# Side-chain swaps at a nanobody interface with an XRE family regulator

A tyrosine on a helix, neighboured by two acidic residues and flanked by arginines, distinguished the site examined on the target, an XRE family transcriptional regulator from Bacteroidales. The binder was a 115-residue nanobody. All structures and outcomes described here were computed predictions, not experimental measurements.

Target sequence, possibly a single domain of the protein: MHIGRHIRKVLDMQGMPVAVFARKLHTVRVNAYDIFERRSIDTELLCRISQILNYNFFHDLSEDFTEKQNASLNRKF

Starting nanobody, numbered sequentially rather than by an antibody scheme: EVQLVESGGGLVQAGESLRLSCAASGSISSFDSMGWYRQPPGKQREGVAAIVRGDKIVYAESVKGRFAISKANAKNTVYLQMNSLRPEDTAVYYCKVILDGEPYWGQGTQVTVSS

Co-folded model of the target and the binder:
Amino acid sequence: MHIGRHIRKVLDMQGMPVAVFARKLHTVRVNAYDIFERRSIDTELLCRISQILNYNFFHDLSEDFTEKQNASLNRKF
Amino acid sequence: EVQLVESGGGLVQAGESLRLSCAASGSISSFDSMGWYRQPPGKQREGVAAIVRGDKIVYAESVKGRFAISKANAKNTVYLQMNSLRPEDTAVYYCKVILDGEPYWGQGTQVTVSS
């Protein structure tokens, strides 16, 4: 999972401008655009982003982990 | 692995100009984004300018109209032209790129603007 791209997708679905997102994070637009390109970010930042967007990204990560774990246990024919 | 080497920092008077360069060890056409960040004395690092996905250019409001980011793909180099420098622009300036979602930082170059 590319967490930054997923965050951008959720932000866009909610119609929140990047400038508003950056302000809620107490940062600048340059830093917000950086987040969108990151494949991984620290969990404290993800918690803040989840609160701002009212969206549980940790649930999505848990589902992605479970899916990958199940795929690695499956045998190919 | 991307290696980044910044150059062009120094001591200048207010109102003068500097041009920072960031030479990359890989093809910059492959980067997801590239940009400049700065850390003023005793403050947090903040984004200054970036070239992001789709060649979109983003600036911090404090530098808009005075600073210009550019790149030269043939030289694998990212530039920051800094005009009308002010004492508050004093900081360590860092080059940063993202490749395949992974960040890479330069070691930084000092810019000092005296009144």

In the starting model, the nanobody framework met target V30, N31 and D34. CDR2 lay over target R29, V30, Y33 and E37, CDR1 reached R5 and E37, and CDR3 ran from D34 to the loop residues R38 and R39. Each design was built on, and compared with, the best sequence at that point, termed the parent sequence.

## CDR contacts near the target arginines

G101N gave a far worse predicted binder. In the parent sequence, this CDR3 glycine made a backbone-to-backbone hydrogen bond with target R39, whereas the asparagine design could not be placed reliably on the target. Glycine's small size or backbone freedom may have permitted the close approach. The swap was discarded.

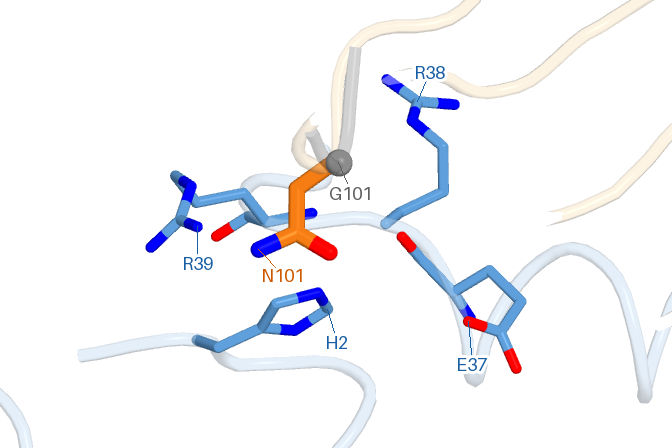
G101N laid onto the parent pose, with the old residue in gray, the new side chain in orange and target H2, E37, R38 and R39 in blue. Dashes in these pictures mark polar contacts in a single prediction; the description keeps to bonds found in a majority of the models.

Bearing K56L and E102D, the nanobody was predicted to bind more strongly. In CDR2, leucine kept the packing against target Y33 while removing a positive charge near target R29. In CDR3, aspartate formed a salt bridge with target R39, which glutamate had only grazed. Binder V52 also gained contact with target E37. Both swaps plausibly improved the charge match, but their contributions were not separated. This design became the parent sequence.

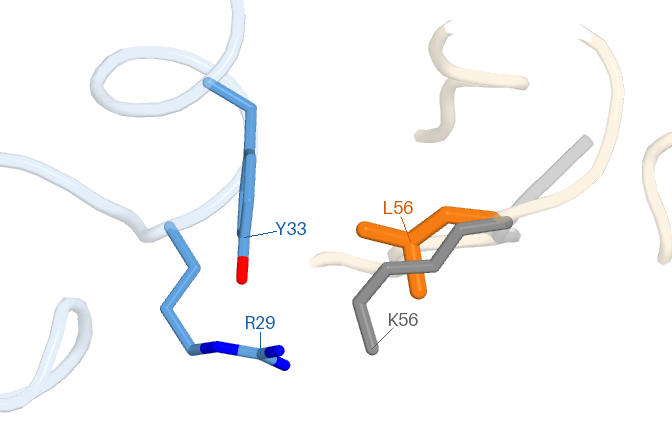
K56L beside target R29 and Y33.

The predicted consequence of D32S was preserved binding. In the new parent sequence, this CDR1 aspartate rested against the similarly charged target E37, and serine substituted a hydrogen bond. Binder S33 also came against E37. These apparently favorable changes brought no clear benefit, for reasons the contacts did not reveal, and D32 was retained.

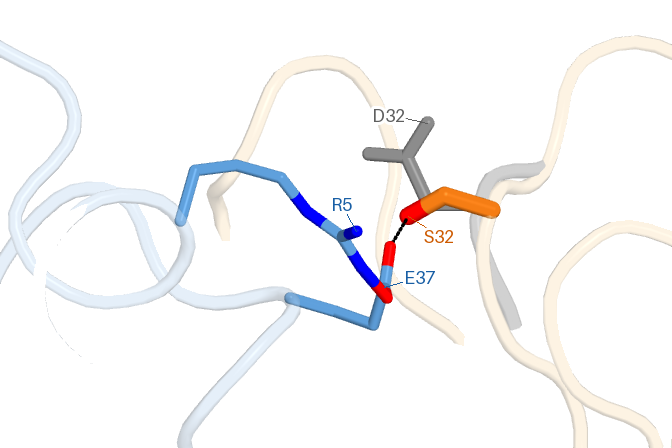
D32S with target R5 and E37.

## The helix face around target V30

For A50L, the likely result was worse binding. Alanine in CDR2 had only brushed target V30. Leucine reached target Y33, but the backbone hydrogen bond from framework G47 to target N31 disappeared, suggesting that the added bulk altered how the helix sat on the nanobody. Alanine was kept.

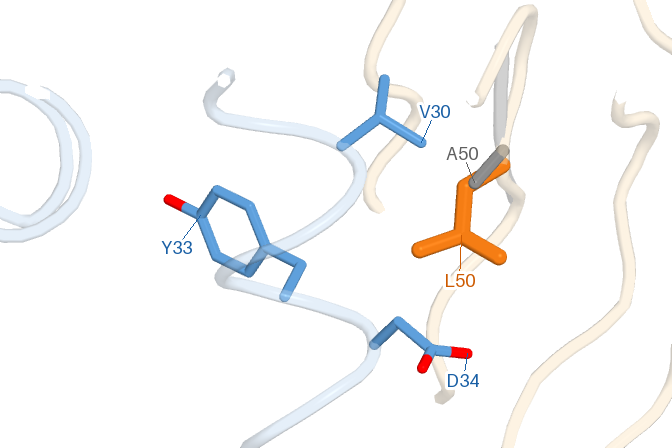
A50L facing target V30, Y33 and D34.

With A50W in place, modelled binding was far weaker than for the parent sequence. Tryptophan lay against target V30, Y33 and D34, yet the G47 hydrogen bond was again lost, along with packing between binder D32 and target E37. The large ring probably made its contacts by displacing others, and it was not adopted.

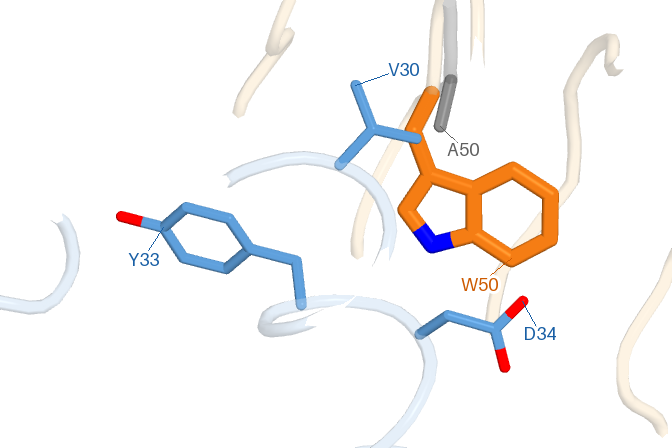
A50W facing target V30, Y33 and D34.

## CDR3 and CDR1 at the acidic end of the helix

When I98H and D100Y were introduced into CDR3, predicted affinity worsened greatly. Isoleucine had spanned target D34, E37 and R38; histidine kept the first two and hydrogen-bonded to D34, but lost R38. Position 100 retained its backbone hydrogen bond to target R39. Although binder S33 gained contact with target E37, that glutamate lost its packing with binder D32 and its salt bridge with binder R53, and binder P103 left target R38. Neither swap could be blamed alone, and both were dropped.

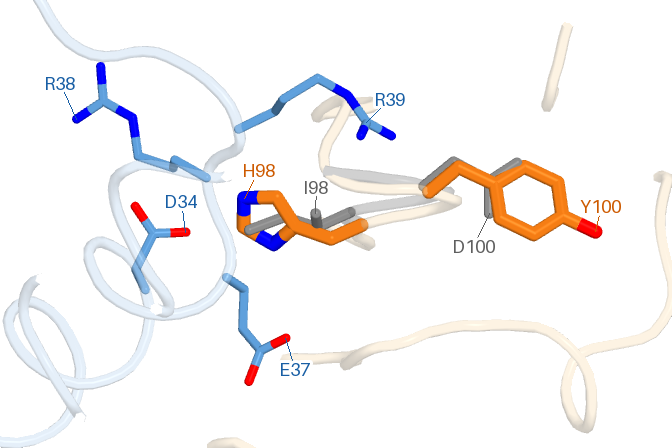
I98H and D100Y with target D34, E37, R38 and R39.

I98V produced a far worse binder in the prediction. Valine, one carbon smaller, touched target E37 but no longer D34 or R38. The hydrogen bond from binder Y37 to target D34 also vanished, as did packing of binder V52 and R53 against E37. Isoleucine, whose reach appeared to support the surrounding interface, stayed.

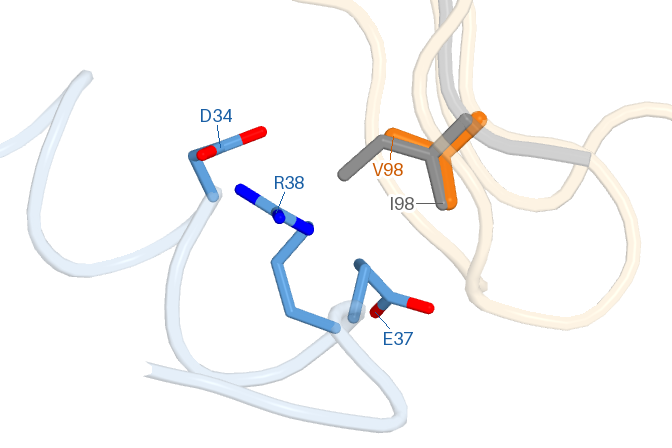
I98V beside target D34, E37 and R38.

Carrying D100E, the nanobody was expected to bind with essentially unchanged strength. Both acidic residues made a backbone hydrogen bond to target R39, an interaction that presumably depended little on side-chain length. The parent sequence was left as it was.

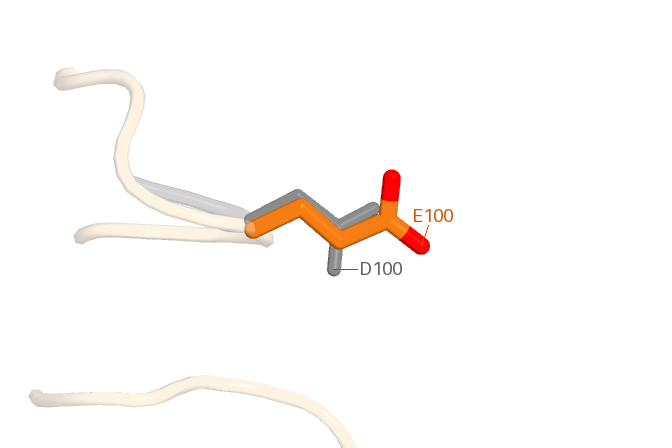
D100E, with no target residue near enough to be drawn.

The computed consequence of S33L was strengthened binding. Serine in CDR1 had scarcely reached target E37, whereas leucine packed against both D34 and E37 with no contact lost elsewhere. Acidic side chains have nonpolar carbons behind their charged tips, and leucine probably filled unused space beside them. The swap was carried into the parent sequence.

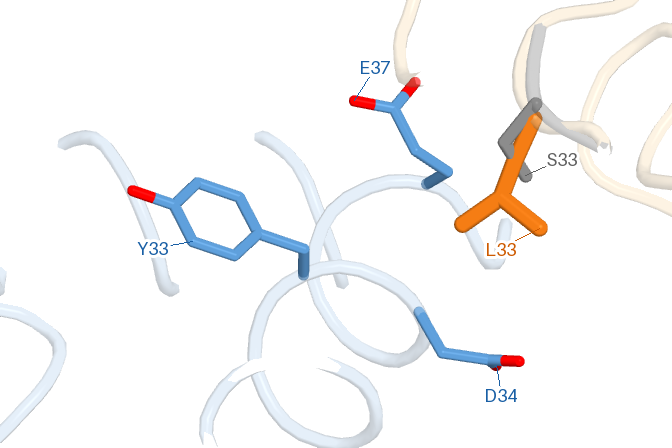
Binder swap S33L with target Y33, D34 and E37.

## The CDR3 turn and the CDR2 edge

For R53K with G101Y, the likely outcome was much worse binding. In CDR2, R53 had lain against target R5 and E37 and formed a salt bridge with the latter, while G101 had bonded to the backbone of target R39. No dependable arrangement of the complex emerged. Because lysine preserved the charge and G101N had behaved similarly, loss of glycine was the more plausible cause, though it was not isolated. The pair was rejected.

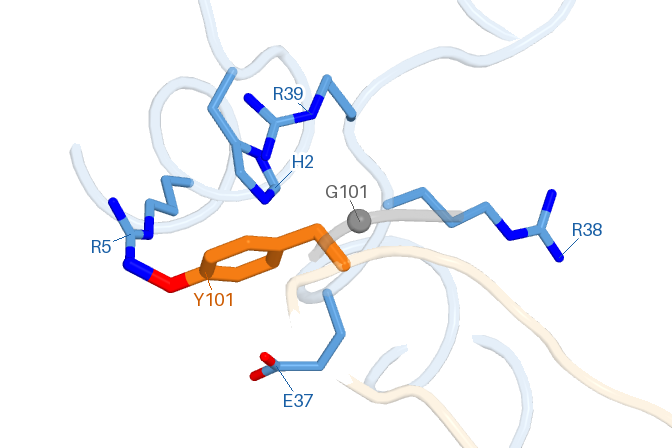
G101Y with target H2, R5, E37, R38 and R39.

With G101P in place, predicted binding was weaker than for the parent sequence. Proline, which constrains the backbone and lacks an amide hydrogen, lost the hydrogen bond to target R39 and made only marginal contact. Binder I98 separated from target D34 and R38, and binder D32 from E37. A new salt bridge between binder D100 and target R39 may have limited the damage, but glycine was retained.

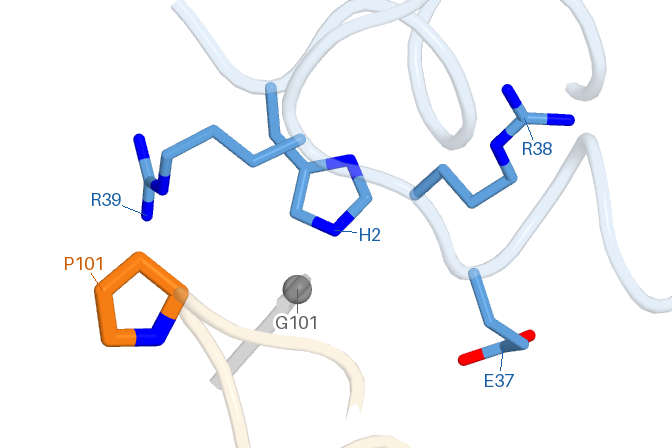
G101P near target H2, E37, R38 and R39.

On introduction of V52H and G101Q, computed affinity fell sharply. Valine in CDR2 had packed against target Y33 and E37, and glycine had paired with the R39 backbone. The new complex was too uncertain for contacts to be assigned. This agreed with the other glycine replacements, although the bulkier, more polar histidine could also have contributed. Neither swap was kept.

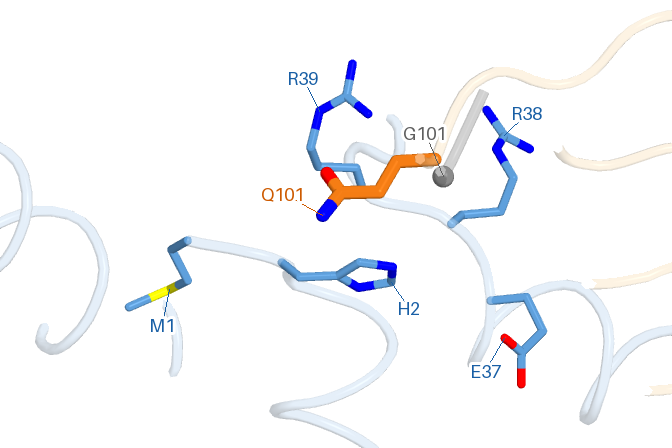
G101Q laid onto the parent pose, with target M1, H2, E37, R38 and R39.

R53M with L56V yielded a worse predicted binder. Methionine removed a positive charge near target R5, but gave up the salt bridge to target E37 and only skimmed either residue. Valine, shorter than leucine, lost target Y33 and found no stable partner. Any relief of repulsion was apparently outweighed by these losses, and the parent sequence stood.

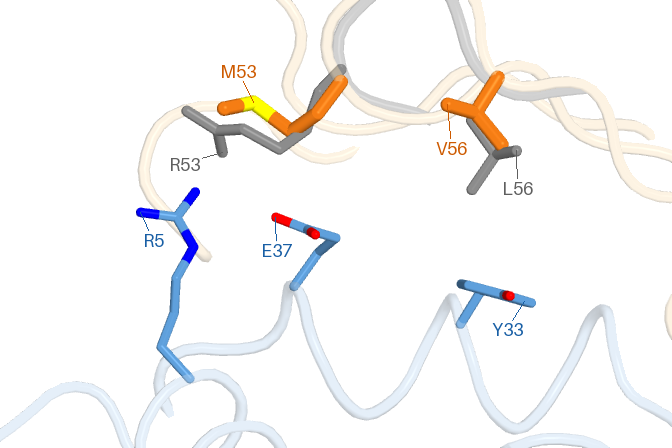
R53M and L56V with target R5, Y33 and E37.

## CDR3 packing around target R38

Bearing G101S, the nanobody was modelled as binding far less strongly. Serine hydrogen-bonded to target H2 and rested on R39, but the backbone pairing was gone. Binder I98 lost target D34 and R38, and binder P103 also lost R38. Even a small side chain thus seemed to disturb the seating of CDR3, and the swap was set aside.

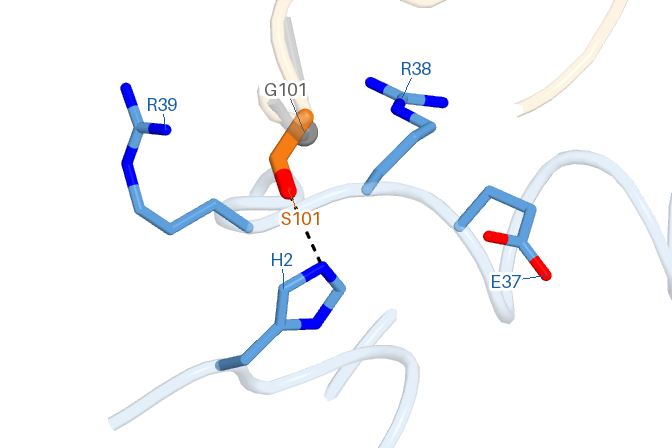
G101S near target H2, E37, R38 and R39.

The expected consequence of I98F was weakened binding. Phenylalanine retained contact with target D34, E37 and R38, but its neighbours rearranged: binder L33 shifted from target D34 to Y33, and binder V52 and R53 no longer packed against E37. The ring probably had sufficient reach but an unsuitable shape, and isoleucine remained.

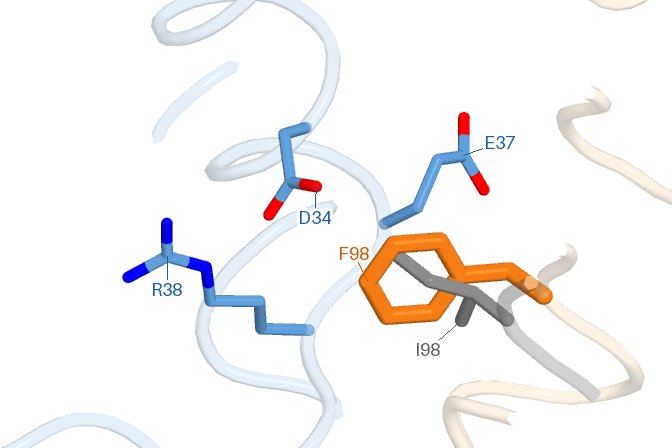
I98F beside target D34, E37 and R38.

In short, P103D likely worsened binding. Aspartate replaced proline's packing against target R38 with a salt bridge, while binder I98 lost its contact with that arginine. Complementary charge apparently did not compensate for the nonpolar surface or loop rigidity supplied by proline, which was kept.

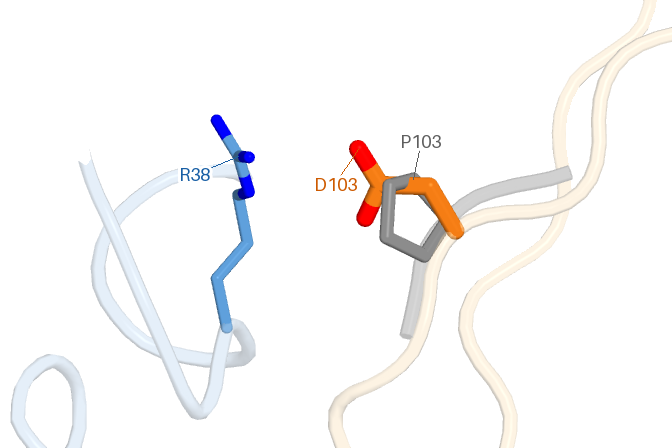
P103D beside target R38.

## CDR2 and the base of CDR3 along the helix

With A50F and L56M in place, computed binding was weaker than for the parent sequence. Phenylalanine pressed against target V30, and methionine preserved the contact with target Y33. Binder Y37 exchanged packing on target V30 for D34, while binder V52 lost target Y33 and binder V58 lost target R29. Crowding at position 50 would fit the earlier swaps there, but an effect of methionine could not be excluded. Both were discarded.

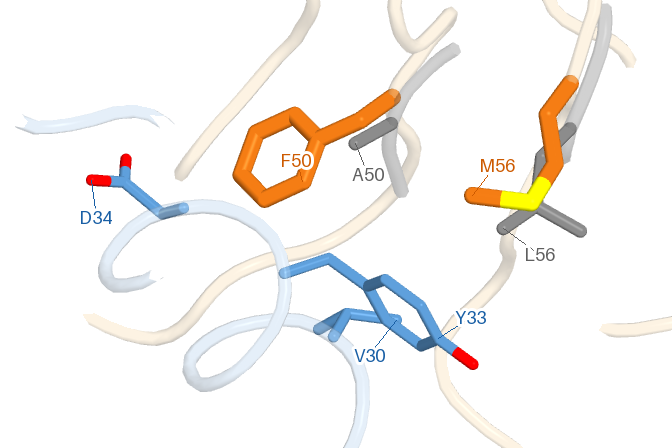
A50F and L56M with target V30, Y33 and D34.

After the K96N swap, predicted affinity worsened greatly. Lysine at the base of CDR3 had formed a salt bridge with target D34, despite lying near the positive target R38. With the shorter, neutral asparagine, no trustworthy binding geometry was obtained. The salt bridge probably helped anchor the complex, and lysine was retained.

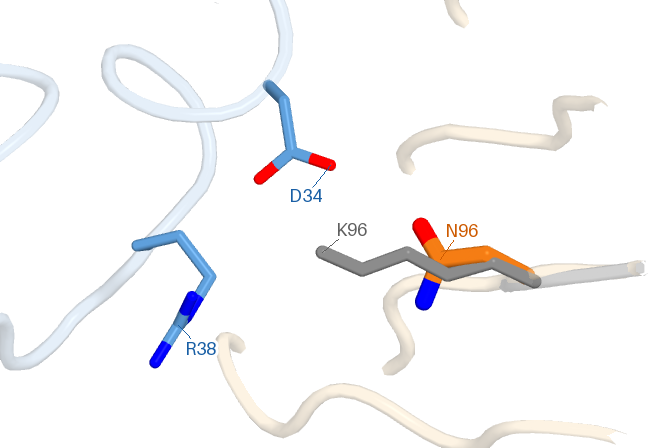
K96N laid onto the parent pose, with target D34 and R38.

R53S with L56V gave a worse modelled binder. Serine hardly reached target E37, forfeiting arginine's salt bridge and packing, and valine again failed to hold target Y33. Since L56V was never examined alone, the loss could not be apportioned between the positions. Neither swap was carried forward.

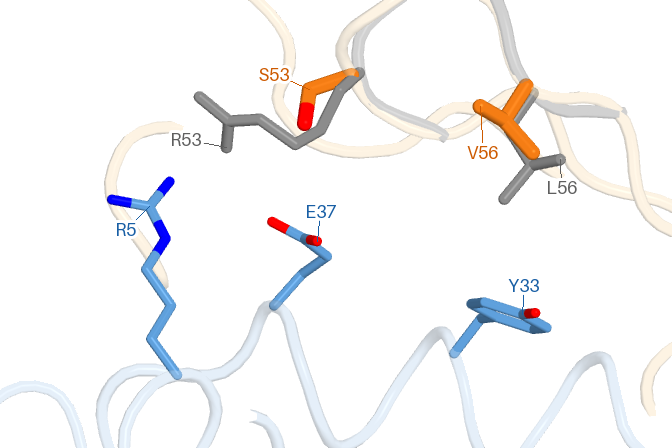
R53S and L56V with target R5, Y33 and E37.

## The interface as a whole

The best design combined S33L, K56L and E102D. It was predicted to bind far better than the starting nanobody, and its interface was modelled with confidence.

Best sequence: EVQLVESGGGLVQAGESLRLSCAASGSISSFDLMGWYRQPPGKQREGVAAIVRGDLIVYAESVKGRFAISKANAKNTVYLQMNSLRPEDTAVYYCKVILDGDPYWGQGTQVTVSS

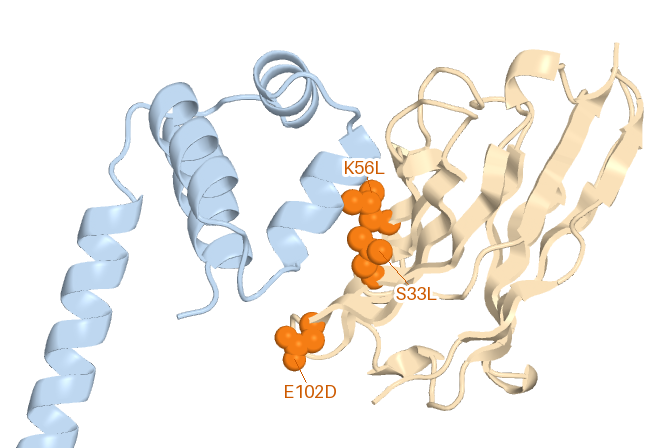
The whole final complex, with the target in pale blue, the binder in pale orange and the side chains changed by S33L, K56L and E102D as orange spheres.

The predictions favored a binder that met this target's charges while packing closely along its helix. Binder K96 and R53 supplied long, positive partners for target D34 and E37, with I98 and L33 providing aliphatic packing against the same pair. Leucine at 56, on target Y33, and aspartate at 102, paired with target R39, were favored as a combination. Along the target loop, the models preferred binder G101 for backbone pairing with R39 and P103 for packing against R38. Serine at binder position 32 and glutamate at 100 were tolerated without gain.

The predictions argued against replacing binder G101, enlarging A50, shrinking or enlarging I98, or neutralizing K96, and against removing R53 while shortening L56. New contacts at a swapped residue were generally disfavored when they came at the expense of established contacts elsewhere.